Mutations in a nanobody designed against a CdiI immunity protein

The target is a bacterial CdiI immunity protein domain-containing protein.

Target sequence: MPYYSEIHYWLSTYCNVGSSDQRAVETFVDCETRERVHSLRTQLYAVSQGKYDEEEFIRQLGRERKNRHGSFQAWAKIMLQWIAQYSRN

Starting nanobody, numbered sequentially along the chain: QVQLVESGGRLVQTGGSLRLSCAASGDTSYIHVVGWFRQAPGKEREFVAAIVLSDGDLYYADSVAGRFTISRDNAKNTVALQMNSLKPEDTAIYYCAAILRLSVSNRKKYWGQGTQVTVSS

Structure prediction before any mutation:
């Protein structure tokens, strides 16, 4: 089972066509249930609080997001902002 | 208002192919995403595939990637789902949905009535 399975689901389903992370999040929120969006938010929140094994996270996601944002924590915080932006009704 | 009508669902054998169609009518100018979803008995509705109409980006659930193809026919204002290598676990009611992006945070989703796909072993 993938480490942080909901982050993996998002990565494999919505990031595989060269979309930016922001567009992948937008499409995910458009298409997925409220429960699945909540599950992704929960895992991203844990990452934003430093609750992850960095070596395992690099193995699963690579280094690019860390390099672009400075850390996986910073990446997760930006992801949470995008989810909040697209989830308001 | 947007109305969606699915067609093409039927009984097929394992390994077979089927093409679903989704026709949109009404005020279609704000439709940003068209997606296919499915619901098997006793399960929640799940994502299958989507097309973002503005740029043609395609998305597929892992369970159908490589077997299903979503495509758009602009001339007929329809979106199709080509389903190949069908398995019994693909048995479900398939729904088309249109996602209207009214603002950054205001999204509306319209659903069709669904079309039954049954894959026999």
């Amino acid at each position: 089972m993938p480490y942080y399975s909901e982050i993996h689901y998002w990565l494999s389903t919505y990031c595989n066509v060269g979309s930016s992370d922001q567009r992948a999040v937008e499409t995910f929120v458009d298409c997925e249930t409220r429960e699945r969006v909540h599950s992704l938010r929960t895992q991203l929140y844990a990452v934003s609080q430093g609750k992850y094994d960095e070596e395992e996270f690099i193995r699963q996601l690579g280094r690019e997001r860390k390099n672009r944002h400075g850390s996986f924590q910073a990446w997760a915080k930006i992801m949470l902002q995008w989810i909040a932006q697209y989830s308001r009704n | 208002q947007v109305q969606l009508v699915e067609s093409g669902g039927r009984l097929v054998q394992t390994g077979g192919s089927l093409r679903l169609s989704c026709a949109a009518s009404g005020d279609t100018s704000y439709i940003h995403v068209v997606g296919w979803f499915r619901q098997a008995p006793g399960k929640e509705r799940e994502f299958v595939a989507a097309i973002v109409l503005s740029d043609g980006d395609l998305y597929y659930a892992d369970s159908v990637a490589g077997r299903f193809t979503i495509s758009r026919d602009n001339a007929k204002n329809t979106v199709a789902l080509q389903m190949n290598s069908l398995k019994p676990e693909d048995t479900a009611i398939y729904y088309c949905a249109a996602i209207l992006r009214l603002s950054v945070s205001n999204r509306k989703k319209y659903w069709g009535q669904g079309t039954q796909v049954t894959v026999s072993s």

All structures and binding effects described here are predicted by computation, and none is an experimental result.

1. The mutation S105->P replaces a serine in the nanobody's CDR3 that only grazes target residues Q85, R88 and N89. The predicted effect is strongly negative, and the starting sequence remains the working design. No reliable bound structure emerges. Proline restricts the backbone and removes its amide hydrogen, so it may disturb the loop even where the side chain contributes little.

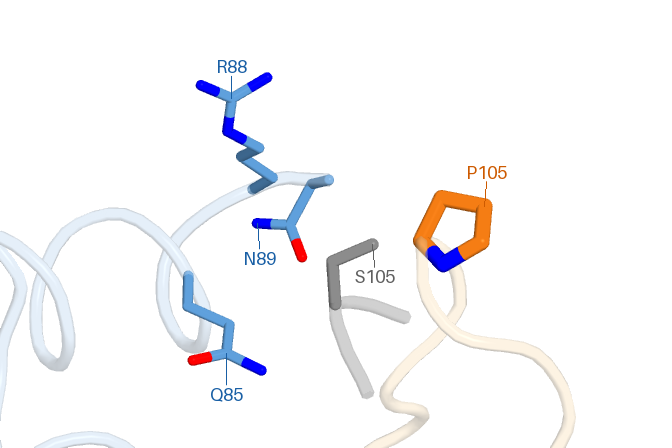
S105->P laid onto the earlier design's pose near target Q85, R88 and N89, with the old side chain gray, the new one orange and the target's residues blue. Each close-up shows one of several predicted models, with close polar atoms joined by dashes; some don't hold up in repeat predictions, and the text doesn't count them.

2. V104->H changes a CDR3 valine that rests against the target's helical residues Q85 and Y86. This mutant comes out behind in the prediction and is dropped. Histidine keeps the contact with Q85 but not Y86. Nanobody R107 gains a hydrogen bond to the Y86 backbone but stops packing against target E26, and nanobody Y59 loses its hydrogen bond to target S19. A polar ring probably suits this patch less well than an aliphatic side chain.

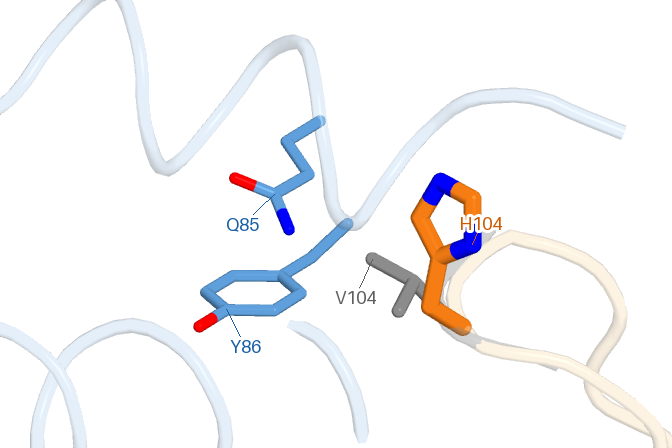
V104->H beside target Q85 and Y86.

3. R107->W substitutes a CDR3 arginine that lies against target E26 and forms salt bridges with E26 and D30. It is predicted to weaken binding severely and is not kept. The model finds no dependable pose. These acids sit a helical turn apart, and a bulky, neutral tryptophan likely leaves them without a needed charge partner.

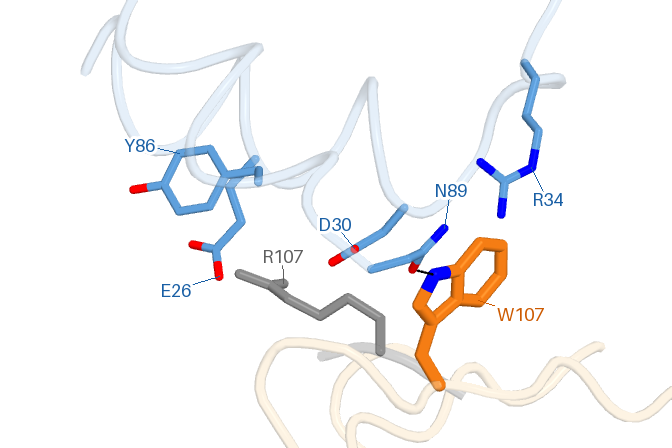
R107->W with target E26, D30, R34, Y86 and N89.

4. Y59->F removes the hydroxyl from a CDR2 tyrosine that packs against target Y14 and T27 and hydrogen-bonds to S19. The mutation is predicted to be beneficial and enters the working design. The ring keeps its packing, while the hydrogen bond disappears. In CDR3, I99 now reaches target C31, and R107 shifts its packing from target E26 to V29 and D30. The ring seems to be what matters, and the hydroxyl may not repay the cost of taking it out of water.

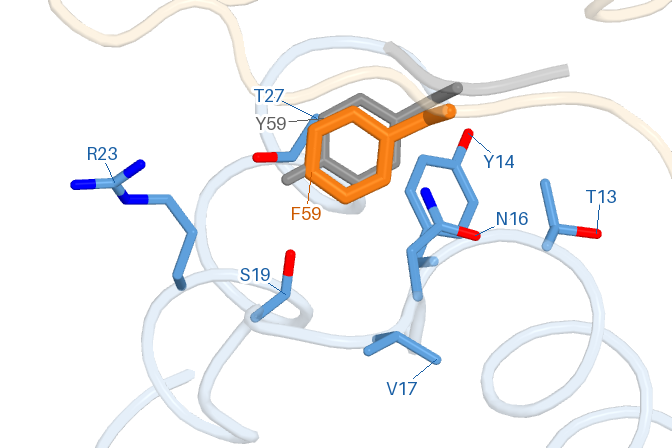
Y59->F among target residues including Y14, S19 and T27.

5. This mutant combines S105->G and R107->K. The serine brushes target residues Q85 through R88, while the arginine packs against V29 and D30, pairs with the charge of D30 and hydrogen-bonds to the Y86 backbone. The pair is predicted to impair binding and is set aside. Lysine retains the polar interactions but loses the packing, and glycine just skims target R88 and N89. CDR2 gains contacts with target S19 and R23, but nanobody I99, R101 and V104 all lose packing. A looser CDR3 is a plausible cause, though either mutation could be responsible.

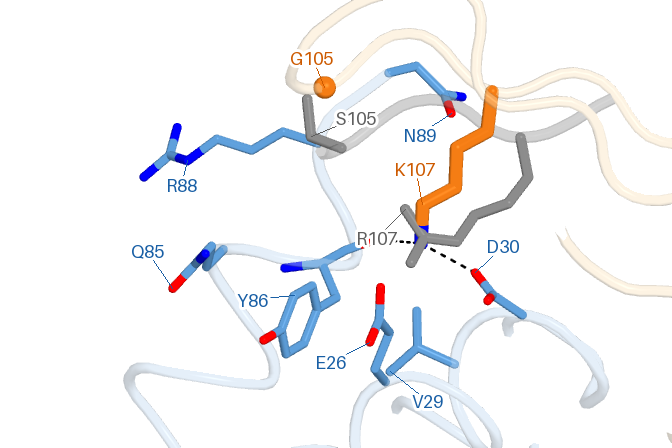
S105->G and R107->K near target residues including V29, D30, Y86 and R88.

6. S105->F and K109->P alter the same lightly touching serine and a CDR3 lysine that hydrogen-bonds to the backbone of target D30. The mutant falls far behind in the prediction, leaving the working design as it is. It has no credible bound pose. Phenylalanine may crowd the target, proline may distort the base of the loop, or both.

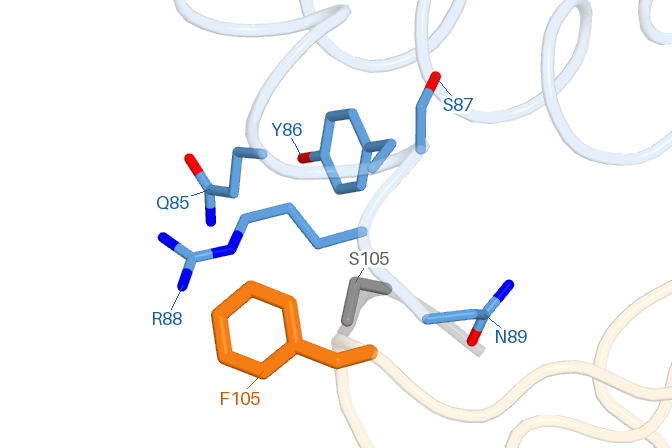
S105->F facing target Q85 through N89.

7. F59->S shrinks the ring that lies on target Y14 and T27, and I99->L reshapes a CDR3 side chain that contacts target D30 and C31. Together they are predicted to be highly deleterious, and neither is retained. The complex cannot be modelled with confidence. Losing the ring's broad nonpolar surface is the more obvious explanation, but the leucine is not tested separately.

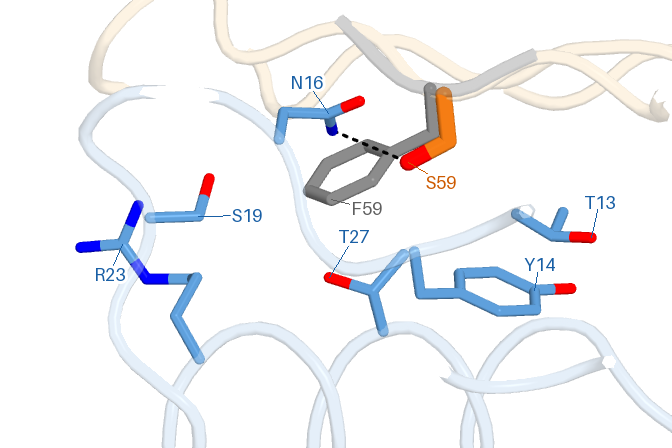
F59->S with target residues including Y14 and T27.

8. L58->T changes a CDR2 residue whose backbone hydrogen-bonds to target N16, and N106->V changes a CDR3 residue that hydrogen-bonds to target R88. The predicted effect is about neutral, so the working design stays the same. Threonine preserves the bond to N16, as one would expect of a main-chain interaction. Valine makes no lasting contact, which suggests that the bond to R88 is dispensable.

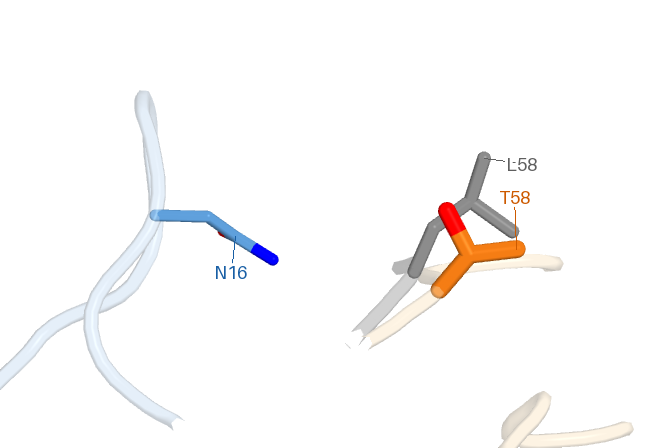
L58->T next to target N16.

9. V104->P and S105->K replace neighbors in CDR3: the valine on target Q85 and Y86, and the serine that skims Q85 through R88. This combination is predicted to weaken binding and is discarded. Lysine now packs against Q85 and R88, but proline hardly reaches Q85 and Y86, and nanobody I99 loses target C31. The lysine's contacts apparently do not make up for the valine's, and its charge may also be unwelcome beside R88.

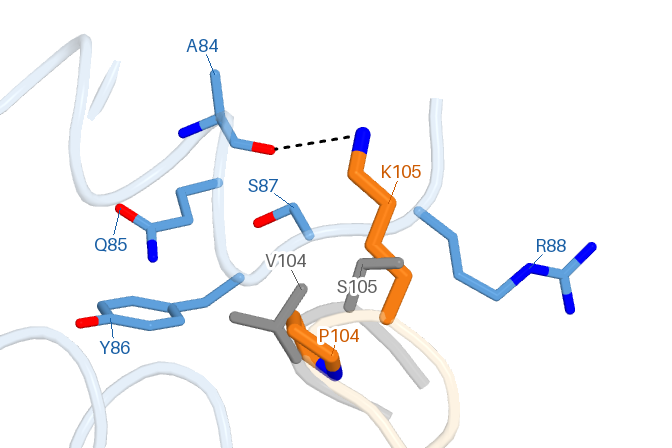
V104->P and S105->K beside target residues including Q85, Y86 and R88.

10. S105->I comes with K109->R, again changing the serine at the edge of target Q85 through R88 and the lysine bonded to the D30 backbone. The predicted effect is sharply negative, and both are left out. No trustworthy pose is available to explain it. Arginine preserves the charge, so one might suspect the branched isoleucine, but the larger arginine head group could also fit badly.

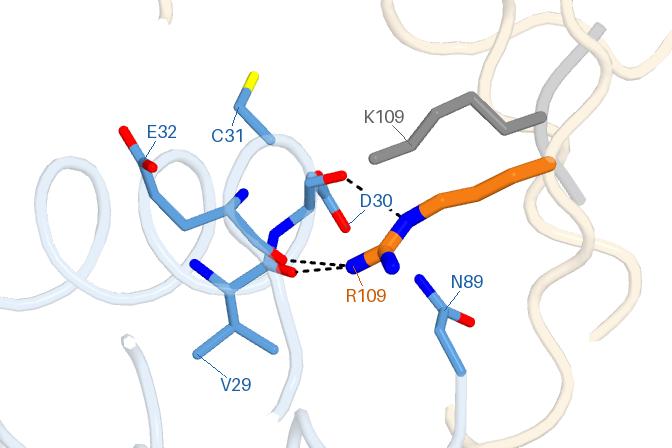
K109->R near target V29, D30, C31, E32 and N89.

11. V52->I and D57->E each add one carbon in CDR2. The valine is barely in reach of target R23 and T27, and the aspartate forms a salt bridge with R23. The mutant comes out ahead in the prediction and becomes the working design. Glutamate keeps the bridge, packs against R23 and adds hydrogen bonds to target loop residues N16 and S19, while isoleucine still makes only slight contact. Elsewhere, nanobody D62 hydrogen-bonds to target S12, R107 moves its packing back to target E26, and I99 loses target C31. The longer acid's reach is a likely source of the gain, although the two mutations are not separated.

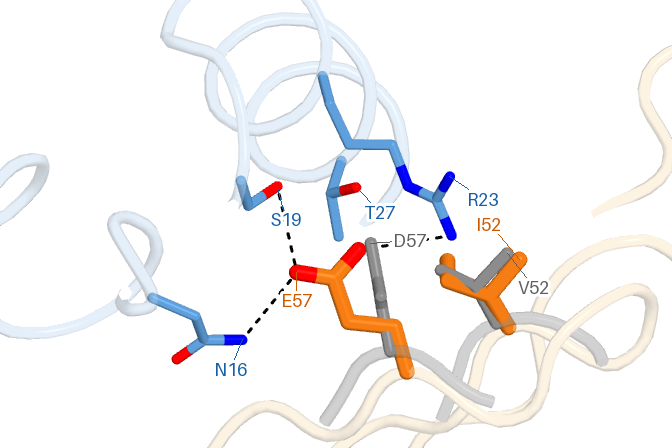
V52->I and D57->E with target N16, S19, R23 and T27.

12. R101->K and K108->E both lie in CDR3. The arginine packs against target E26 and bridges to E26 and D30, whereas the lysine has no persistent target contact. They are predicted to improve binding, and both join the working design. K101 keeps only the salt bridge to E26, E108 makes no stable contact, and nanobody E57 stops packing against target R23. The contacts do not explain the gain, which might reflect a change in the loop's shape or charge balance.

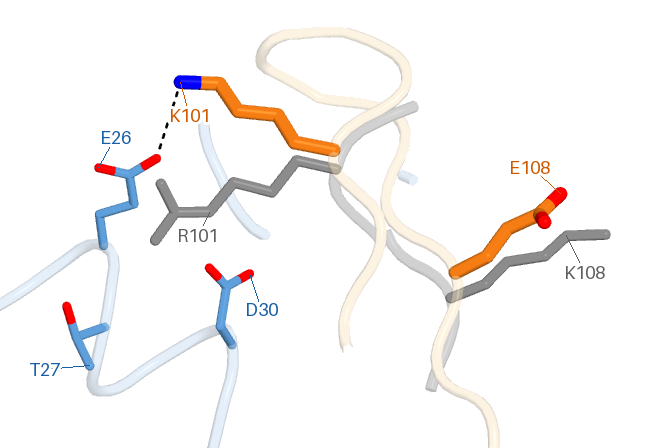
R101->K and K108->E with target E26, T27 and D30.

13. L58->Q and V104->L change the residue whose backbone binds target N16 and the valine on target Q85 and Y86. Predicted binding is essentially unchanged, and the mutations are not adopted. Both sets of contacts survive. Position 58 again seems indifferent to its side chain, and leucine appears to supply the same nonpolar surface as valine.

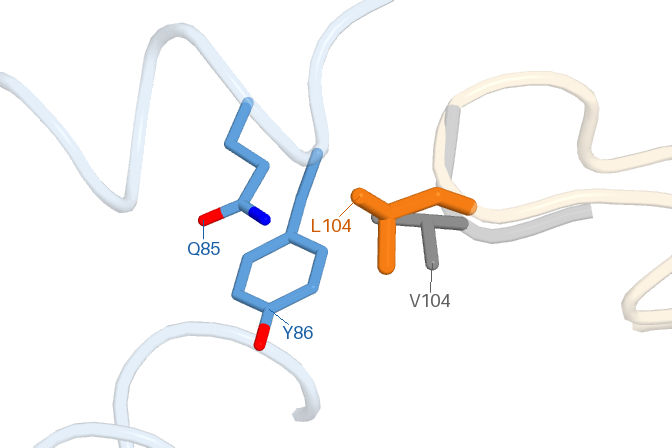
V104->L against target Q85 and Y86.

14. S105->P is now made in the current working design, where the serine packs against target R88. It is predicted to impair binding greatly and is rejected. Proline only grazes target N89. Nanobody V104 leaves target Q85 and Y86, and K101 loses its salt bridge to target E26. New packing by L102 on target Y86 and K109 on target C31 does not compensate. Such scattered changes from one mutation suggest that proline rearranges CDR3.

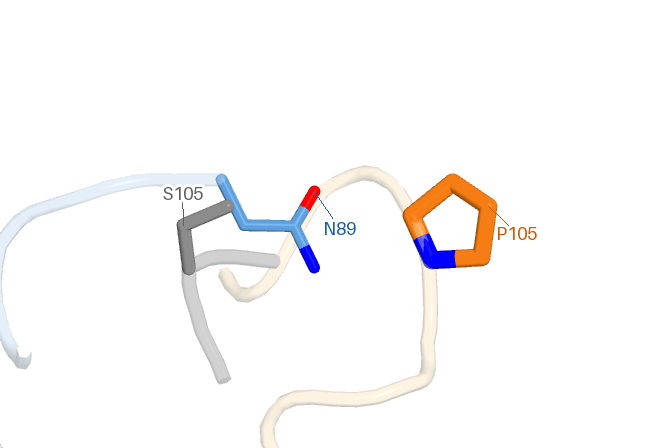
S105->P near target N89, with the old binder laid onto the new pose.

15. H32->T changes a CDR1 histidine in faint contact with target E26 and D30, and I52->Y enlarges a CDR2 residue that by now rests on target R23. The prediction puts this mutant far behind, so it is not carried forward. Threonine has no steady contact. Tyrosine packs against R23 and T27 and hydrogen-bonds to T27, and nanobody R107 adds packing on target D30 and Y86. These extra contacts do not account for the result. The histidine may matter more than it appears to, or the tyrosine may introduce strain.

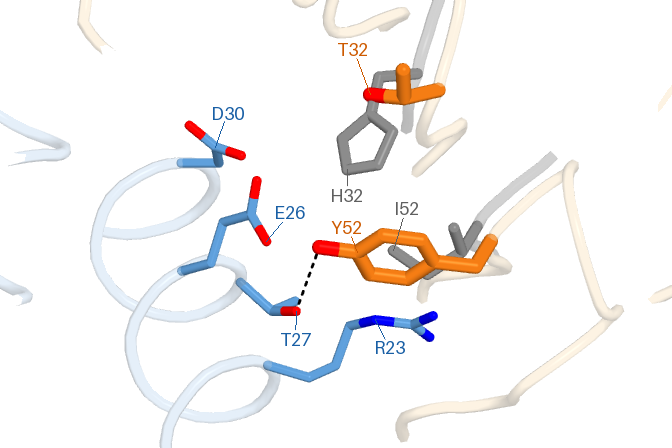
H32->T and I52->Y with target R23, E26, T27 and D30.

16. F59->N and S105->Y replace the ring on target Y14 and T27 and the serine against target R88. A large negative effect is predicted, and the working design is unchanged. The model cannot place the nanobody reliably. A small, polar asparagine probably cannot cover the ring's patch, and tyrosine may be too large for position 105.

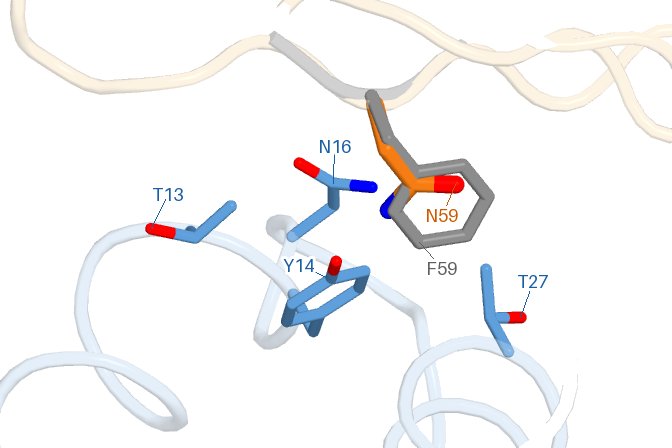
F59->N with target T13, Y14, N16 and T27.

17. F59->L is paired with I99->P, changing the residues that pack on target Y14 and T27 and on target D30, respectively. The mutant is predicted to be strongly deleterious and is abandoned. No convincing complex results. Leucine is nonpolar but lacks a flat aromatic face, while proline could disrupt the start of CDR3 by itself.

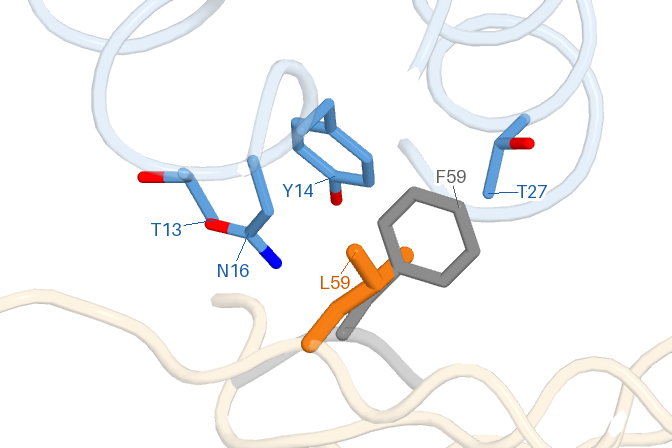
F59->L with target T13, Y14, N16 and T27.

18. F59->M and S105->T again alter the ring on target Y14 and T27 and the serine on target R88. The pair is predicted to weaken binding drastically, and neither is kept. The bound pose is uncertain. Both substitutions look mild, so the result hints that position 59 needs a ring, that position 105 cannot take even an extra methyl group, or both.

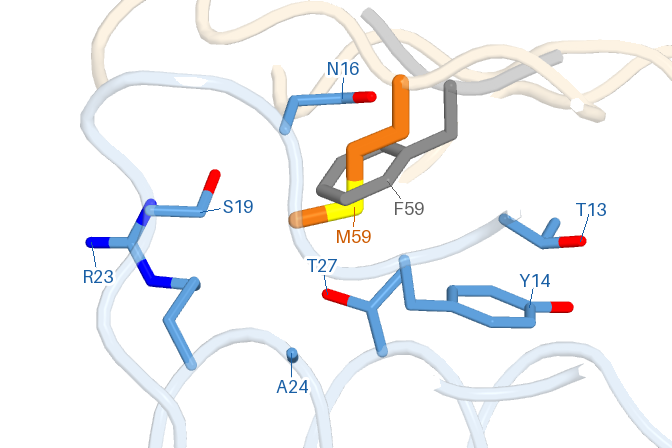
F59->M among target residues including Y14, R23 and T27.

19. D55->E lengthens a CDR2 acid paired with target R23, and R107->Y replaces the arginine that lies on target E26 and bridges to E26 and D30. This mutant comes out far behind in the prediction and is not taken up. It yields no reliable pose. As with tryptophan, losing the positive charge at 107 is the likely problem, though the glutamate's share is unknown.

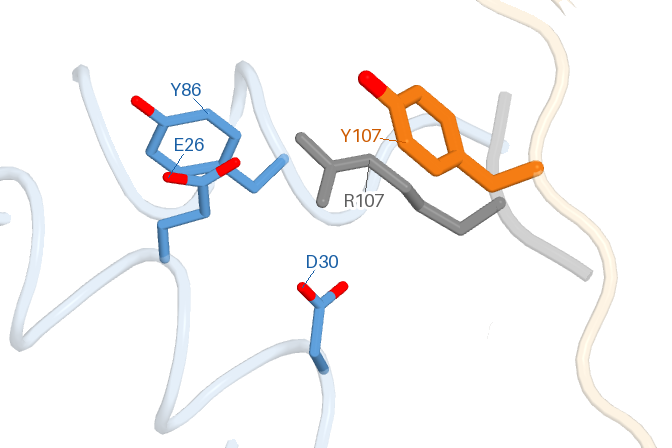
R107->Y laid onto the earlier design's pose near target E26, D30 and Y86.

The best design is mutant 12, which carries V52->I, D57->E, Y59->F, R101->K and K108->E. It comes out far ahead of the starting nanobody in the prediction, with a confidently modelled interface.

Final sequence: QVQLVESGGRLVQTGGSLRLSCAASGDTSYIHVVGWFRQAPGKEREFVAAIILSDGELFYADSVAGRFTISRDNAKNTVALQMNSLKPEDTAIYYCAAILKLSVSNREKYWGQGTQVTVSS

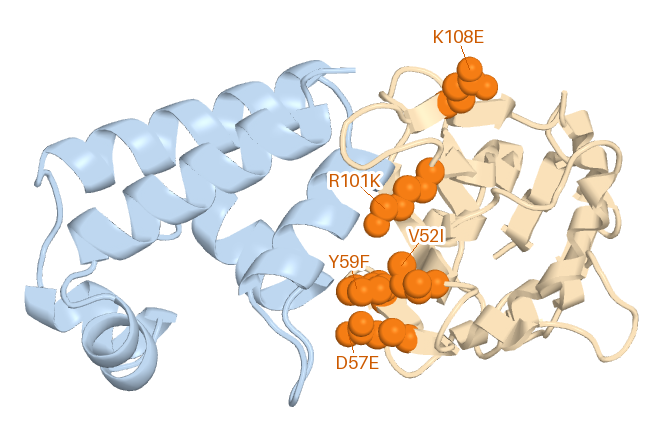
The final complex, with the target pale blue, the nanobody pale orange and the side chains that differ from the start shown as orange spheres.

Against this target, the predictions favor matching charges on both sides of the interface. In CDR2, D55 and E57 pair with target R23, and the longer acid at 57 also reaches target N16 and S19. In CDR3, K101 pairs with target E26, R107 bridges E26 and D30, and K109 binds the D30 backbone.

For packing, they favor phenylalanine at 59 over target Y14 and T27, and valine or leucine at 104 on target Q85 and Y86. The final design also sets I52 on target R23 and I99 on target D30. Framework residues F37 and F47 cover target C31, F47 extends to T13 and Y14, and D62 bonds to target S12, though none of these framework positions is varied. Position 58 binds through its backbone and tolerates different side chains.

The predictions argue against aromatic residues at 107, histidine at 104 and proline at the CDR3 positions tried, most clearly 105. Every mutant that replaces S105 or removes the ring at 59 also falls behind. Most of these carry a second mutation, so keeping the serine and the ring is the cautious choice.